# Nanobody variants against a bacterial Dabb family protein

Target, a bacterial Dabb family protein: MVEHIVMFKIKRNTPADKINSMTESLHGLKNKIPALIDMHAGVNFSHRNKGFDVMLVSRFRNKEDLKIYVDHPEHRKVIEETIQPIREDLIVGDLEY

Starting nanobody, numbered sequentially along the chain: QVQLVESGGGLVQTGDSLRLSCAASGRTFYLYSVGWFRQAPGKERELVAAIDDRGTRTYYADFAKGRFTISRDNAKNMLYLRMSSLKPEDTAVYYCAAGFGLAIALSEDWYKYWGQGTQVTVSS

The two are predicted to dock like this:
Amino acid sequence: MVEHIVMFKIKRNTPADKINSMTESLHGLKNKIPALIDMHAGVNFSHRNKGFDVMLVSRFRNKEDLKIYVDHPEHRKVIEETIQPIREDLIVGDLEY
Amino acid sequence: QVQLVESGGGLVQTGDSLRLSCAASGRTFYLYSVGWFRQAPGKERELVAAIDDRGTRTYYADFAKGRFTISRDNAKNMLYLRMSSLKPEDTAVYYCAAGFGLAIALSEDWYKYWGQGTQVTVSS
Repeated sequence: MVEHIVMFKIKRNTPADKINSMTESLHGLKNKIPALIDMHAGVNFSHRNKGFDVMLVSRFRNKEDLKIYVDHPEHRKVIEETIQPIREDLIVGDLEY
Repeated sequence: QVQLVESGGGLVQTGDSLRLSCAASGRTFYLYSVGWFRQAPGKERELVAAIDDRGTRTYYADFAKGRFTISRDNAKNMLYLRMSSLKPEDTAVYYCAAGFGLAIALSEDWYKYWGQGTQVTVSS
């Protein structure tokens, strides 16, 4: 099993509806990409989040399925249309278990 | 989806500087993290340096720190490696590589797209 975790720092003054569009589009990938077992995206409510106040956790069978997901056209579309315009920075964690 | 072509390799002397270039095709280069790898004869390919999609975060292998500088120009779809203080052990084929994603990857397995390579030879 692989957990793919991303924490996002969002550009200042980003409207809430843009952030909601991002998280809704990420959740929608569960129905579009068979390699994606599960996806949860939302508020990083930790007081120690260092400004990374939006995050996702996602699950894959193995590293190969994660690579299929990363290159998948629907994932690329979400990145280009909803994430890249509003994100300032990100941190990625990939955990195999 | 992205094609990569290296240039700028050649024969140089110990202590010389050299700049490698990598031309990327495709309108989505700005969505890729990119890096330089090298492979010497009889050795496994190894990461030299990597840079994120916006050029704000970089990684350098220990042998490259202080001698090599990675940079990118997203407006021109170009990736660069400036190498200084070159040594005979830097002799290798140098590859540019790209992986879709916004963060640096340290394993070559994450880089799906590769150039054909450019030879760098450093004579003593």

All structures and binding effects here are computed estimates that await experimental confirmation.

## Leu31Lys

For Leu31Lys, the predicted verdict was strongly destabilizing for binding. Leu31, in CDR1, had packed against target Glu80 and Gln84, and the variant had no reliable pose. Although lysine could pair with glutamate, this spot probably suited a compact, nonpolar side chain better.

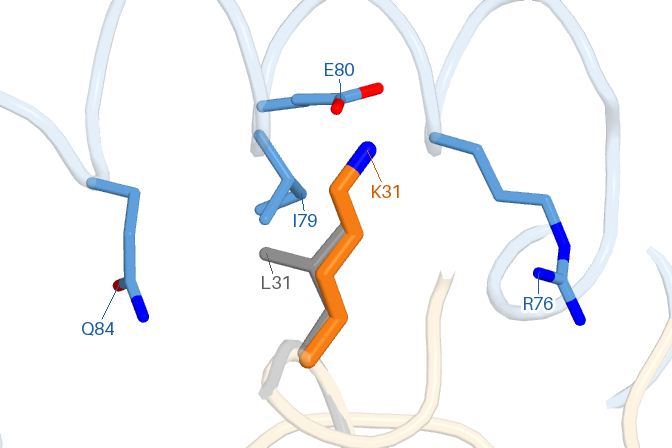
Leu31Lys overlaid on the earlier pose by target Glu80 and Gln84, with the old side chain gray, the new one orange and target residues blue. In every panel, a dashed line is a polar contact in that particular model; the description keeps to bonds found in a majority of the models.

## Trp110Glu

Modelled with the target, the Trp110Glu variant seemed a much weaker binder. The CDR3 tryptophan had rested on the target's helical Leu66 and Lys67, and no dependable pose remained. A charge complementary to the lysine apparently could not replace that broad hydrophobic cover.

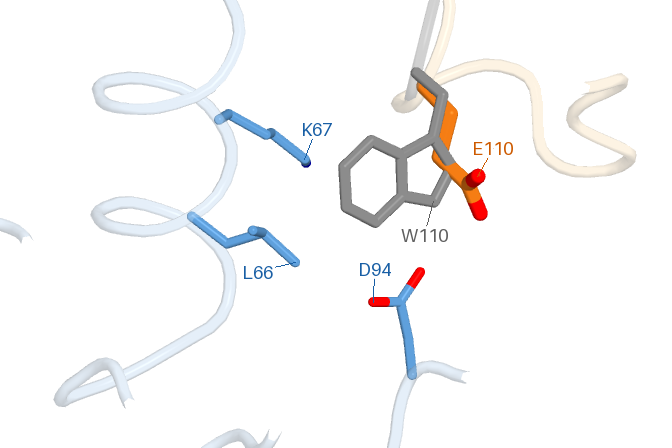
Trp110Glu overlaid on the earlier pose, with target Leu66, Lys67 and Asp94.

## Tyr113Phe

Following Tyr113Phe, the complex showed impaired predicted binding. The CDR3 tyrosine had only grazed target Asp71 and Arg76, and phenylalanine made no lasting contact. Binder Tyr32 lost its hydrogen bond to target Arg76, but other contacts formed, leaving the cause unclear.

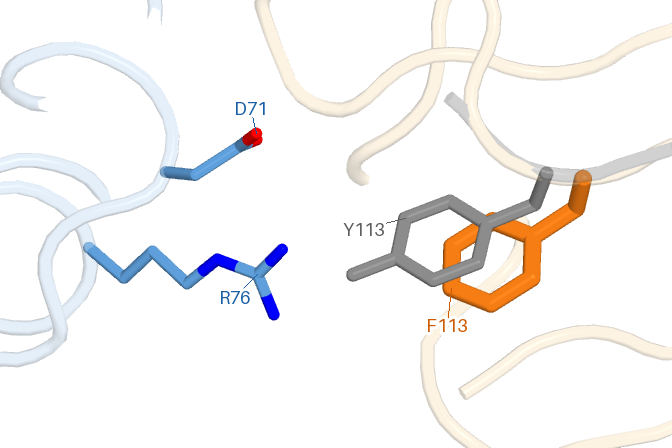
Tyr113Phe with target Asp71 and Arg76.

## Tyr30Phe

The computed verdict on Tyr30Phe was destabilizing for binding. In CDR1, Tyr30 had hydrogen-bonded to target Glu80 and held target Gln84 through packing and a backbone hydrogen bond. Phenylalanine merely packed on Glu80, suggesting that the hydroxyl mattered. Binder Phe100 also slipped off target Val70, Arg76 and Ile79.

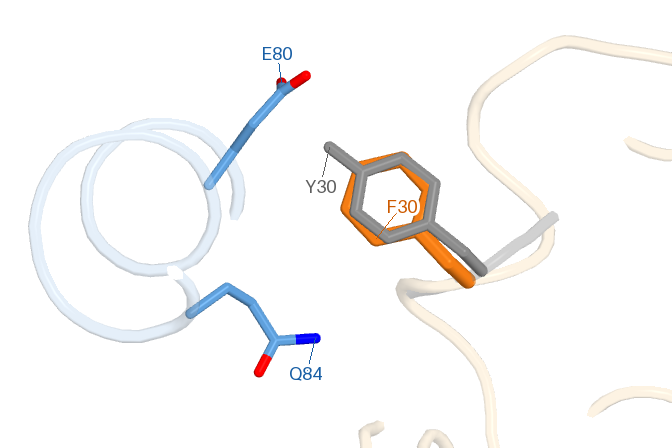
Tyr30Phe with target Glu80 and Gln84.

## Leu31Ile and Tyr32Ser

The Leu31Ile/Tyr32Ser variant, as modelled, seemed about equal as a binder and was not kept. Ile31 packed on target Arg76, Ile79 and Gln84, leaving Glu80, while Ser32 preserved the hydrogen bond to target Arg76. Keeping one position aliphatic and the other hydroxyl-bearing may explain the tolerance.

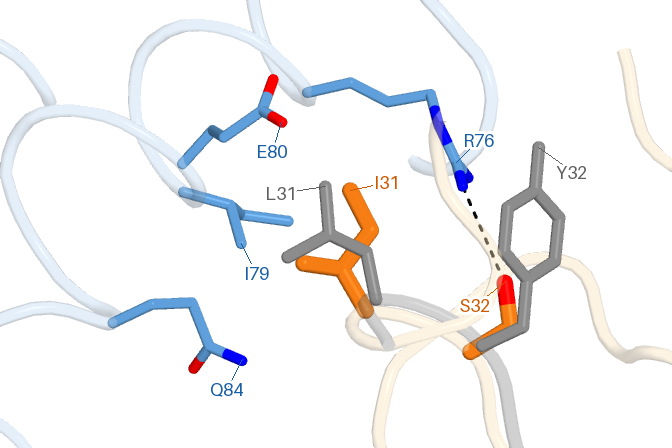
Leu31Ile and Tyr32Ser with target Arg76, Ile79, Glu80 and Gln84.

## Thr28Asp and Arg57Lys

After Thr28Asp and Arg57Lys, predicted binding improved, and this variant became the working design. Thr28 in CDR1 had just brushed target Glu80, whereas aspartate formed a salt bridge with target Arg76. Lys57 in CDR2 retained the bridge to Asp89 on a target strand, and binder Asp109 gained one to target Lys67. The added charge pairs plausibly helped, although neither mutation was tested alone.

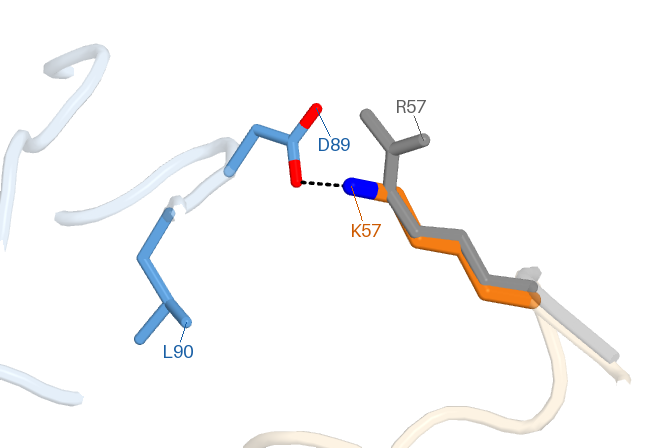
Arg57Lys with target Asp89 and Leu90.

## Ala103Glu and Asp109Glu

Ala103Glu with Asp109Glu was predicted to be strongly destabilizing for binding, and yielded no trustworthy pose. In CDR3, Ala103 had lightly touched the target's strand residues Leu90 and Val92, while Asp109 had paired with target Lys67. Position 109 stayed acidic, so the new charge beside hydrophobic residues at 103 was the likelier culprit.

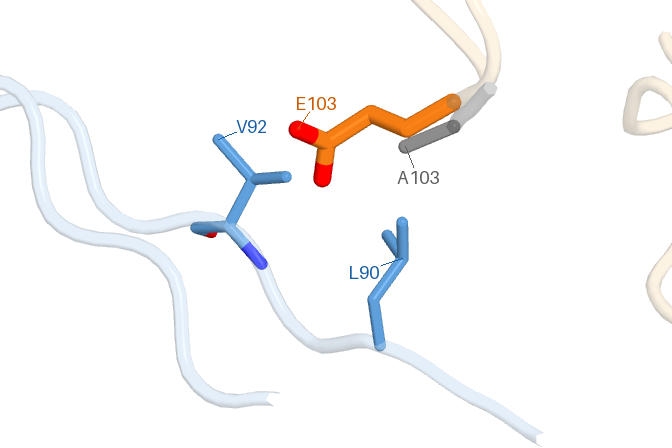
Ala103Glu overlaid on the earlier pose, with target Leu90 and Val92.

## Leu31Phe

The modelled Leu31Phe variant appeared to be a far weaker binder. Leucine's packing on target Glu80 and Gln84 gave way to an uncertain pose. Since isoleucine had been tolerated, hydrophobicity alone seemed insufficient, and the rigid ring may have been too bulky.

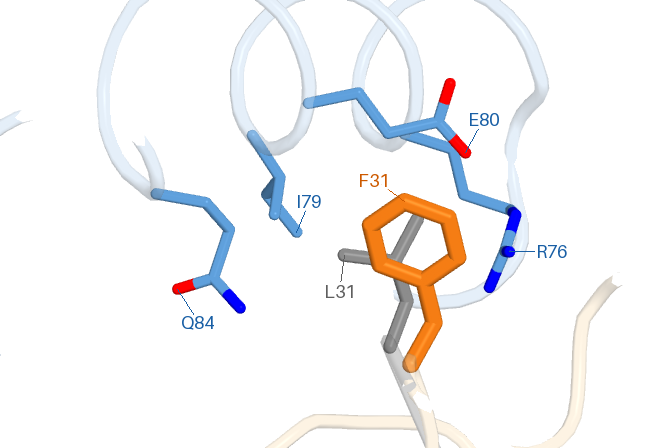
Leu31Phe with target Arg76, Ile79, Glu80 and Gln84.

## Gly99Leu

Following Gly99Leu, the complex showed improved computed binding, and the mutation joined the working design. Neither residue at this CDR3 position steadily touched the target. Elsewhere, binder Asp109 gained a backbone hydrogen bond to target Lys67 and binder Tyr113 packed on target Asp71, while binder Asp53 and Phe100 lost contacts with target Gln84 and Val70, respectively. Replacing flexible glycine may have steadied the loop.

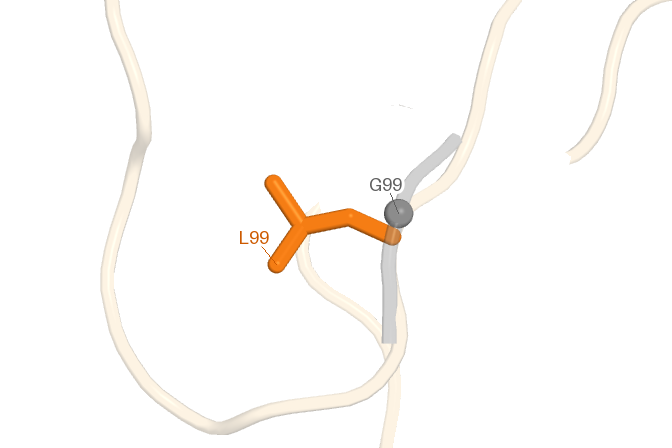
Gly99Leu, with no target residue near enough to draw.

## Val34Met, Arg54Ser and Asp109Glu

The predicted verdict on Val34Met, Arg54Ser and Asp109Glu was stabilizing for binding, and all three entered the working design. Arg54 in CDR2 had hydrogen-bonded to the target backbone at Gln84, Arg87 and Glu88, but sat near the positive charges of target Lys11 and Arg87. Serine only skimmed Arg87, so relieved repulsion may have outweighed the lost bonds.

Glu109 kept the salt bridge to target Lys67 without the backbone bond, and position 34 in CDR1 made no steady target contact either way. The individual contributions could not be separated.

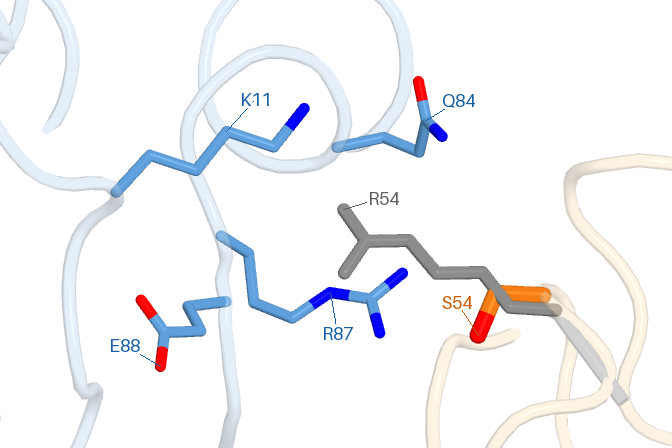
Arg54Ser with target Lys11, Gln84, Arg87 and Glu88.

## Ser54Asp and Leu102Ile

In the model, the Ser54Asp/Leu102Ile variant seemed a much weaker binder. Asp54 gained a salt bridge to target Arg87. However, Leu102 in CDR3 had spanned target Ile79, Gln84, Arg87 and Leu90, and isoleucine lost Ile79. Binder Tyr113 also stopped packing on target Asp71. The lost packing, or crowding of negative charge beside binder Asp53, may have outweighed the new bridge.

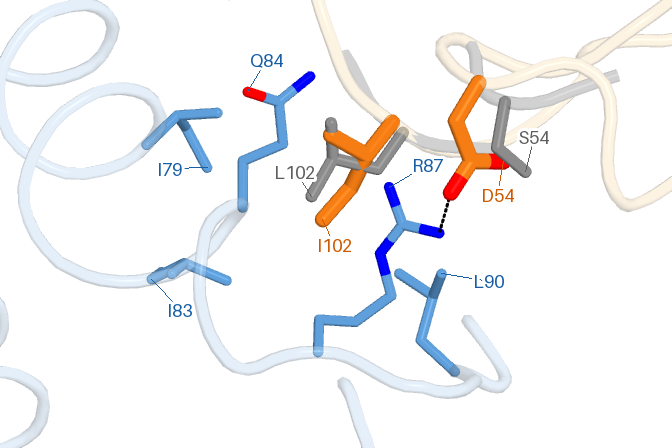
Leu102Ile and Ser54Asp with target Ile79, Ile83, Gln84, Arg87 and Leu90.

## Asp28Phe and Tyr113Phe

After Asp28Phe and Tyr113Phe, predicted binding was severely impaired. Phe28 traded the salt bridge with target Arg76 for packing on target Glu80. Tyr113 had by now been packing on and hydrogen-bonding to target Asp71, whereas phenylalanine only grazed target Arg76. Both mutations removed polar partners from charged helical residues, which probably accounted for the decline.

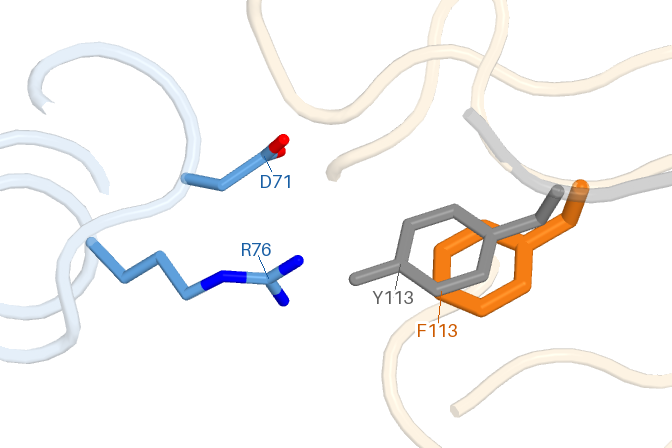
Tyr113Phe with target Asp71 and Arg76.

## Tyr30Arg, Tyr32Leu and Phe100Ser

Together, Tyr30Arg, Tyr32Leu and Phe100Ser were computed to be strongly destabilizing for binding, with no reliable pose. Tyr30 and Tyr32 had hydrogen-bonded to target Glu80 and Arg76, respectively, and Phe100 in CDR3 had covered target Arg76 and Ile79. Leucine's side chain cannot hydrogen-bond and serine offers little packing surface, but no single mutation could be blamed.

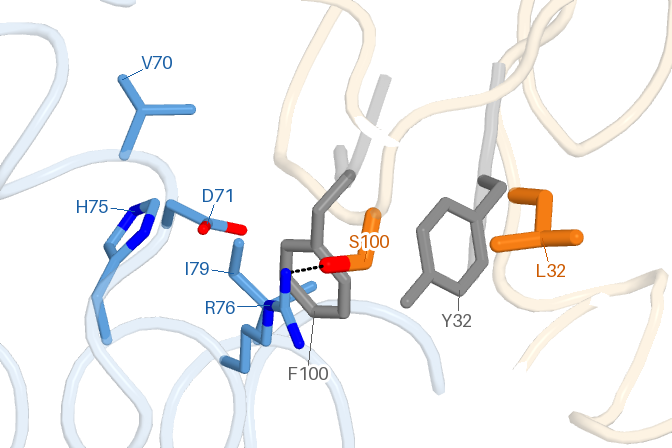
Phe100Ser and Tyr32Leu with target Val70, Asp71, His75, Arg76 and Ile79.

## Tyr30His, Ile104Val and Trp110Tyr

Modelled in complex, the Tyr30His/Ile104Val/Trp110Tyr variant seemed a weaker binder. His30 made a backbone hydrogen bond to target Gln84 but lost tyrosine's bond to target Glu80. Tyr110 no longer held target Leu66 and Lys67, and binder Glu109 lost its bridge to that lysine. Position 104 in CDR3 had no steady target contact before or after. The smaller rings at 30 and 110 may have lacked reach.

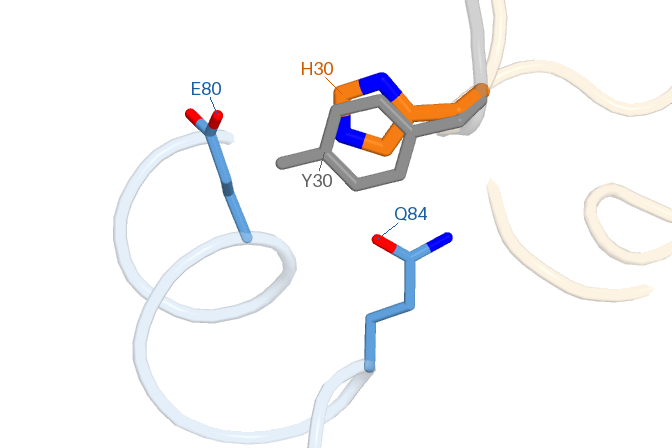
Tyr30His with target Glu80 and Gln84.

## Leu31His, Phe100Trp and Glu109Trp

Following Leu31His, Phe100Trp and Glu109Trp, predicted binding fell sharply and the pose was unresolved. Leu31 had packed on target Glu80 and Gln84, Phe100 had lain on target Arg76 and Ile79, and Glu109 had paired with target Lys67. Bulkier rings may have crowded the interface, and tryptophan could not supply the salt bridge.

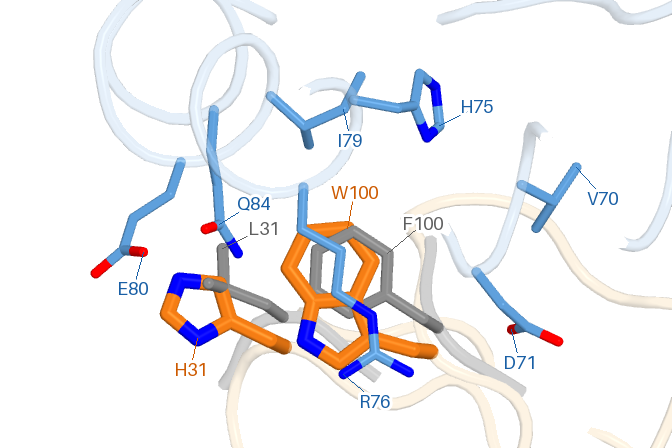
Phe100Trp and Leu31His with target Val70, Asp71, His75, Arg76, Ile79, Glu80 and Gln84.

## Arg27Glu, Leu102Ile and Trp110Tyr

The predicted verdict on Arg27Glu, Leu102Ile and Trp110Tyr was strongly destabilizing for binding, without a dependable pose. Arg27 in CDR1 had formed a salt bridge with target Glu80, which glutamate would be expected to repel. The other mutations altered the packing of Leu102 around target Ile79 and of Trp110 on target Leu66, and both had appeared in poorer variants, so any of the three could have contributed.

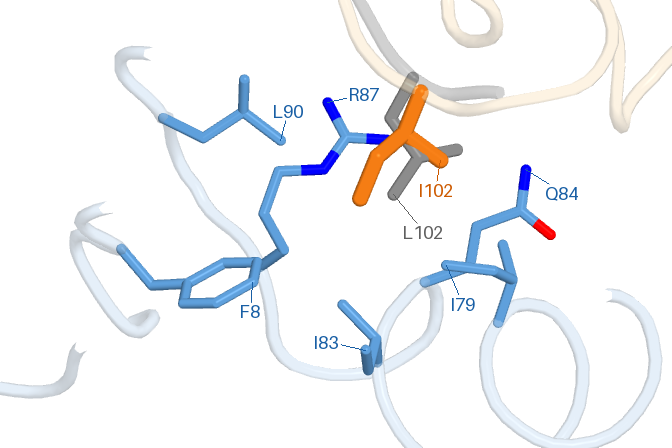
Leu102Ile with target Phe8, Ile79, Ile83, Gln84, Arg87 and Leu90.

## Arg27Lys and Phe100Gly

The Arg27Lys/Phe100Gly variant seemed a far weaker binder in the model and adopted a different pose. Lys27 packed on target Asp71 instead of pairing with target Glu80, and Gly100 lost phenylalanine's hold on target Arg76 and Ile79. With the charge at 27 conserved, the missing ring was the likelier, though unproven, cause.

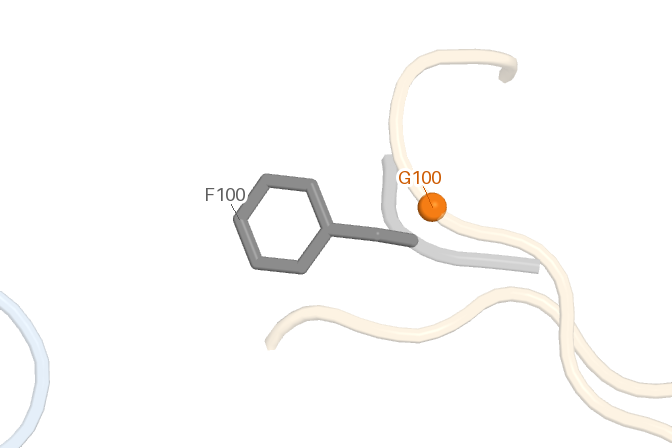
Phe100Gly with the old binder overlaid on the new pose and no target residue near enough to draw.

## Final design

The best design carried Thr28Asp, Val34Met, Arg54Ser, Arg57Lys, Gly99Leu and Asp109Glu. It was predicted to bind far better than the starting nanobody, with a confidently modelled interface.

Final sequence: QVQLVESGGGLVQTGDSLRLSCAASGRDFYLYSMGWFRQAPGKERELVAAIDDSGTKTYYADFAKGRFTISRDNAKNMLYLRMSSLKPEDTAVYYCAALFGLAIALSEEWYKYWGQGTQVTVSS

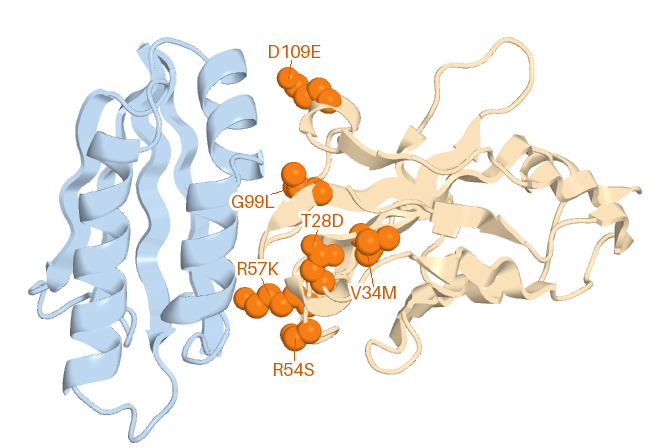
The final complex, with the target pale blue, the binder pale orange and side chains differing from the start as orange spheres.

## What the target wants from a binder

The predictions favored well-fitted nonpolar side chains along the target's helices and neighbouring loop. On the binder, these were leucine (or perhaps isoleucine) at 31, Phe100 over target Arg76 and Ile79, Leu102 between target Ile79 and Leu90, and Trp110 on target Leu66 and Lys67. Leucine at 99 appeared to help indirectly.

Around this packing, they favored complementary charges: binder Arg27 with target Glu80, Asp28 with target Arg76, Asp53 with target Arg87, Lys57 with target Asp89, an acid at 109 with target Lys67, and Lys112 with target Asp71. Hydroxyl-bearing residues suited binder positions 30, 32 and 113, facing target Glu80, Arg76 and Asp71, respectively. Small, neutral serine appeared to suit binder position 54.

The predictions argued against lysine or rings at binder position 31, glutamate at 110, and phenylalanine at 30 or 113. On evidence from combined mutations only, they also disfavored resizing Phe100, shrinking Trp110 to tyrosine, isoleucine at 102, and acids at 27 or 103.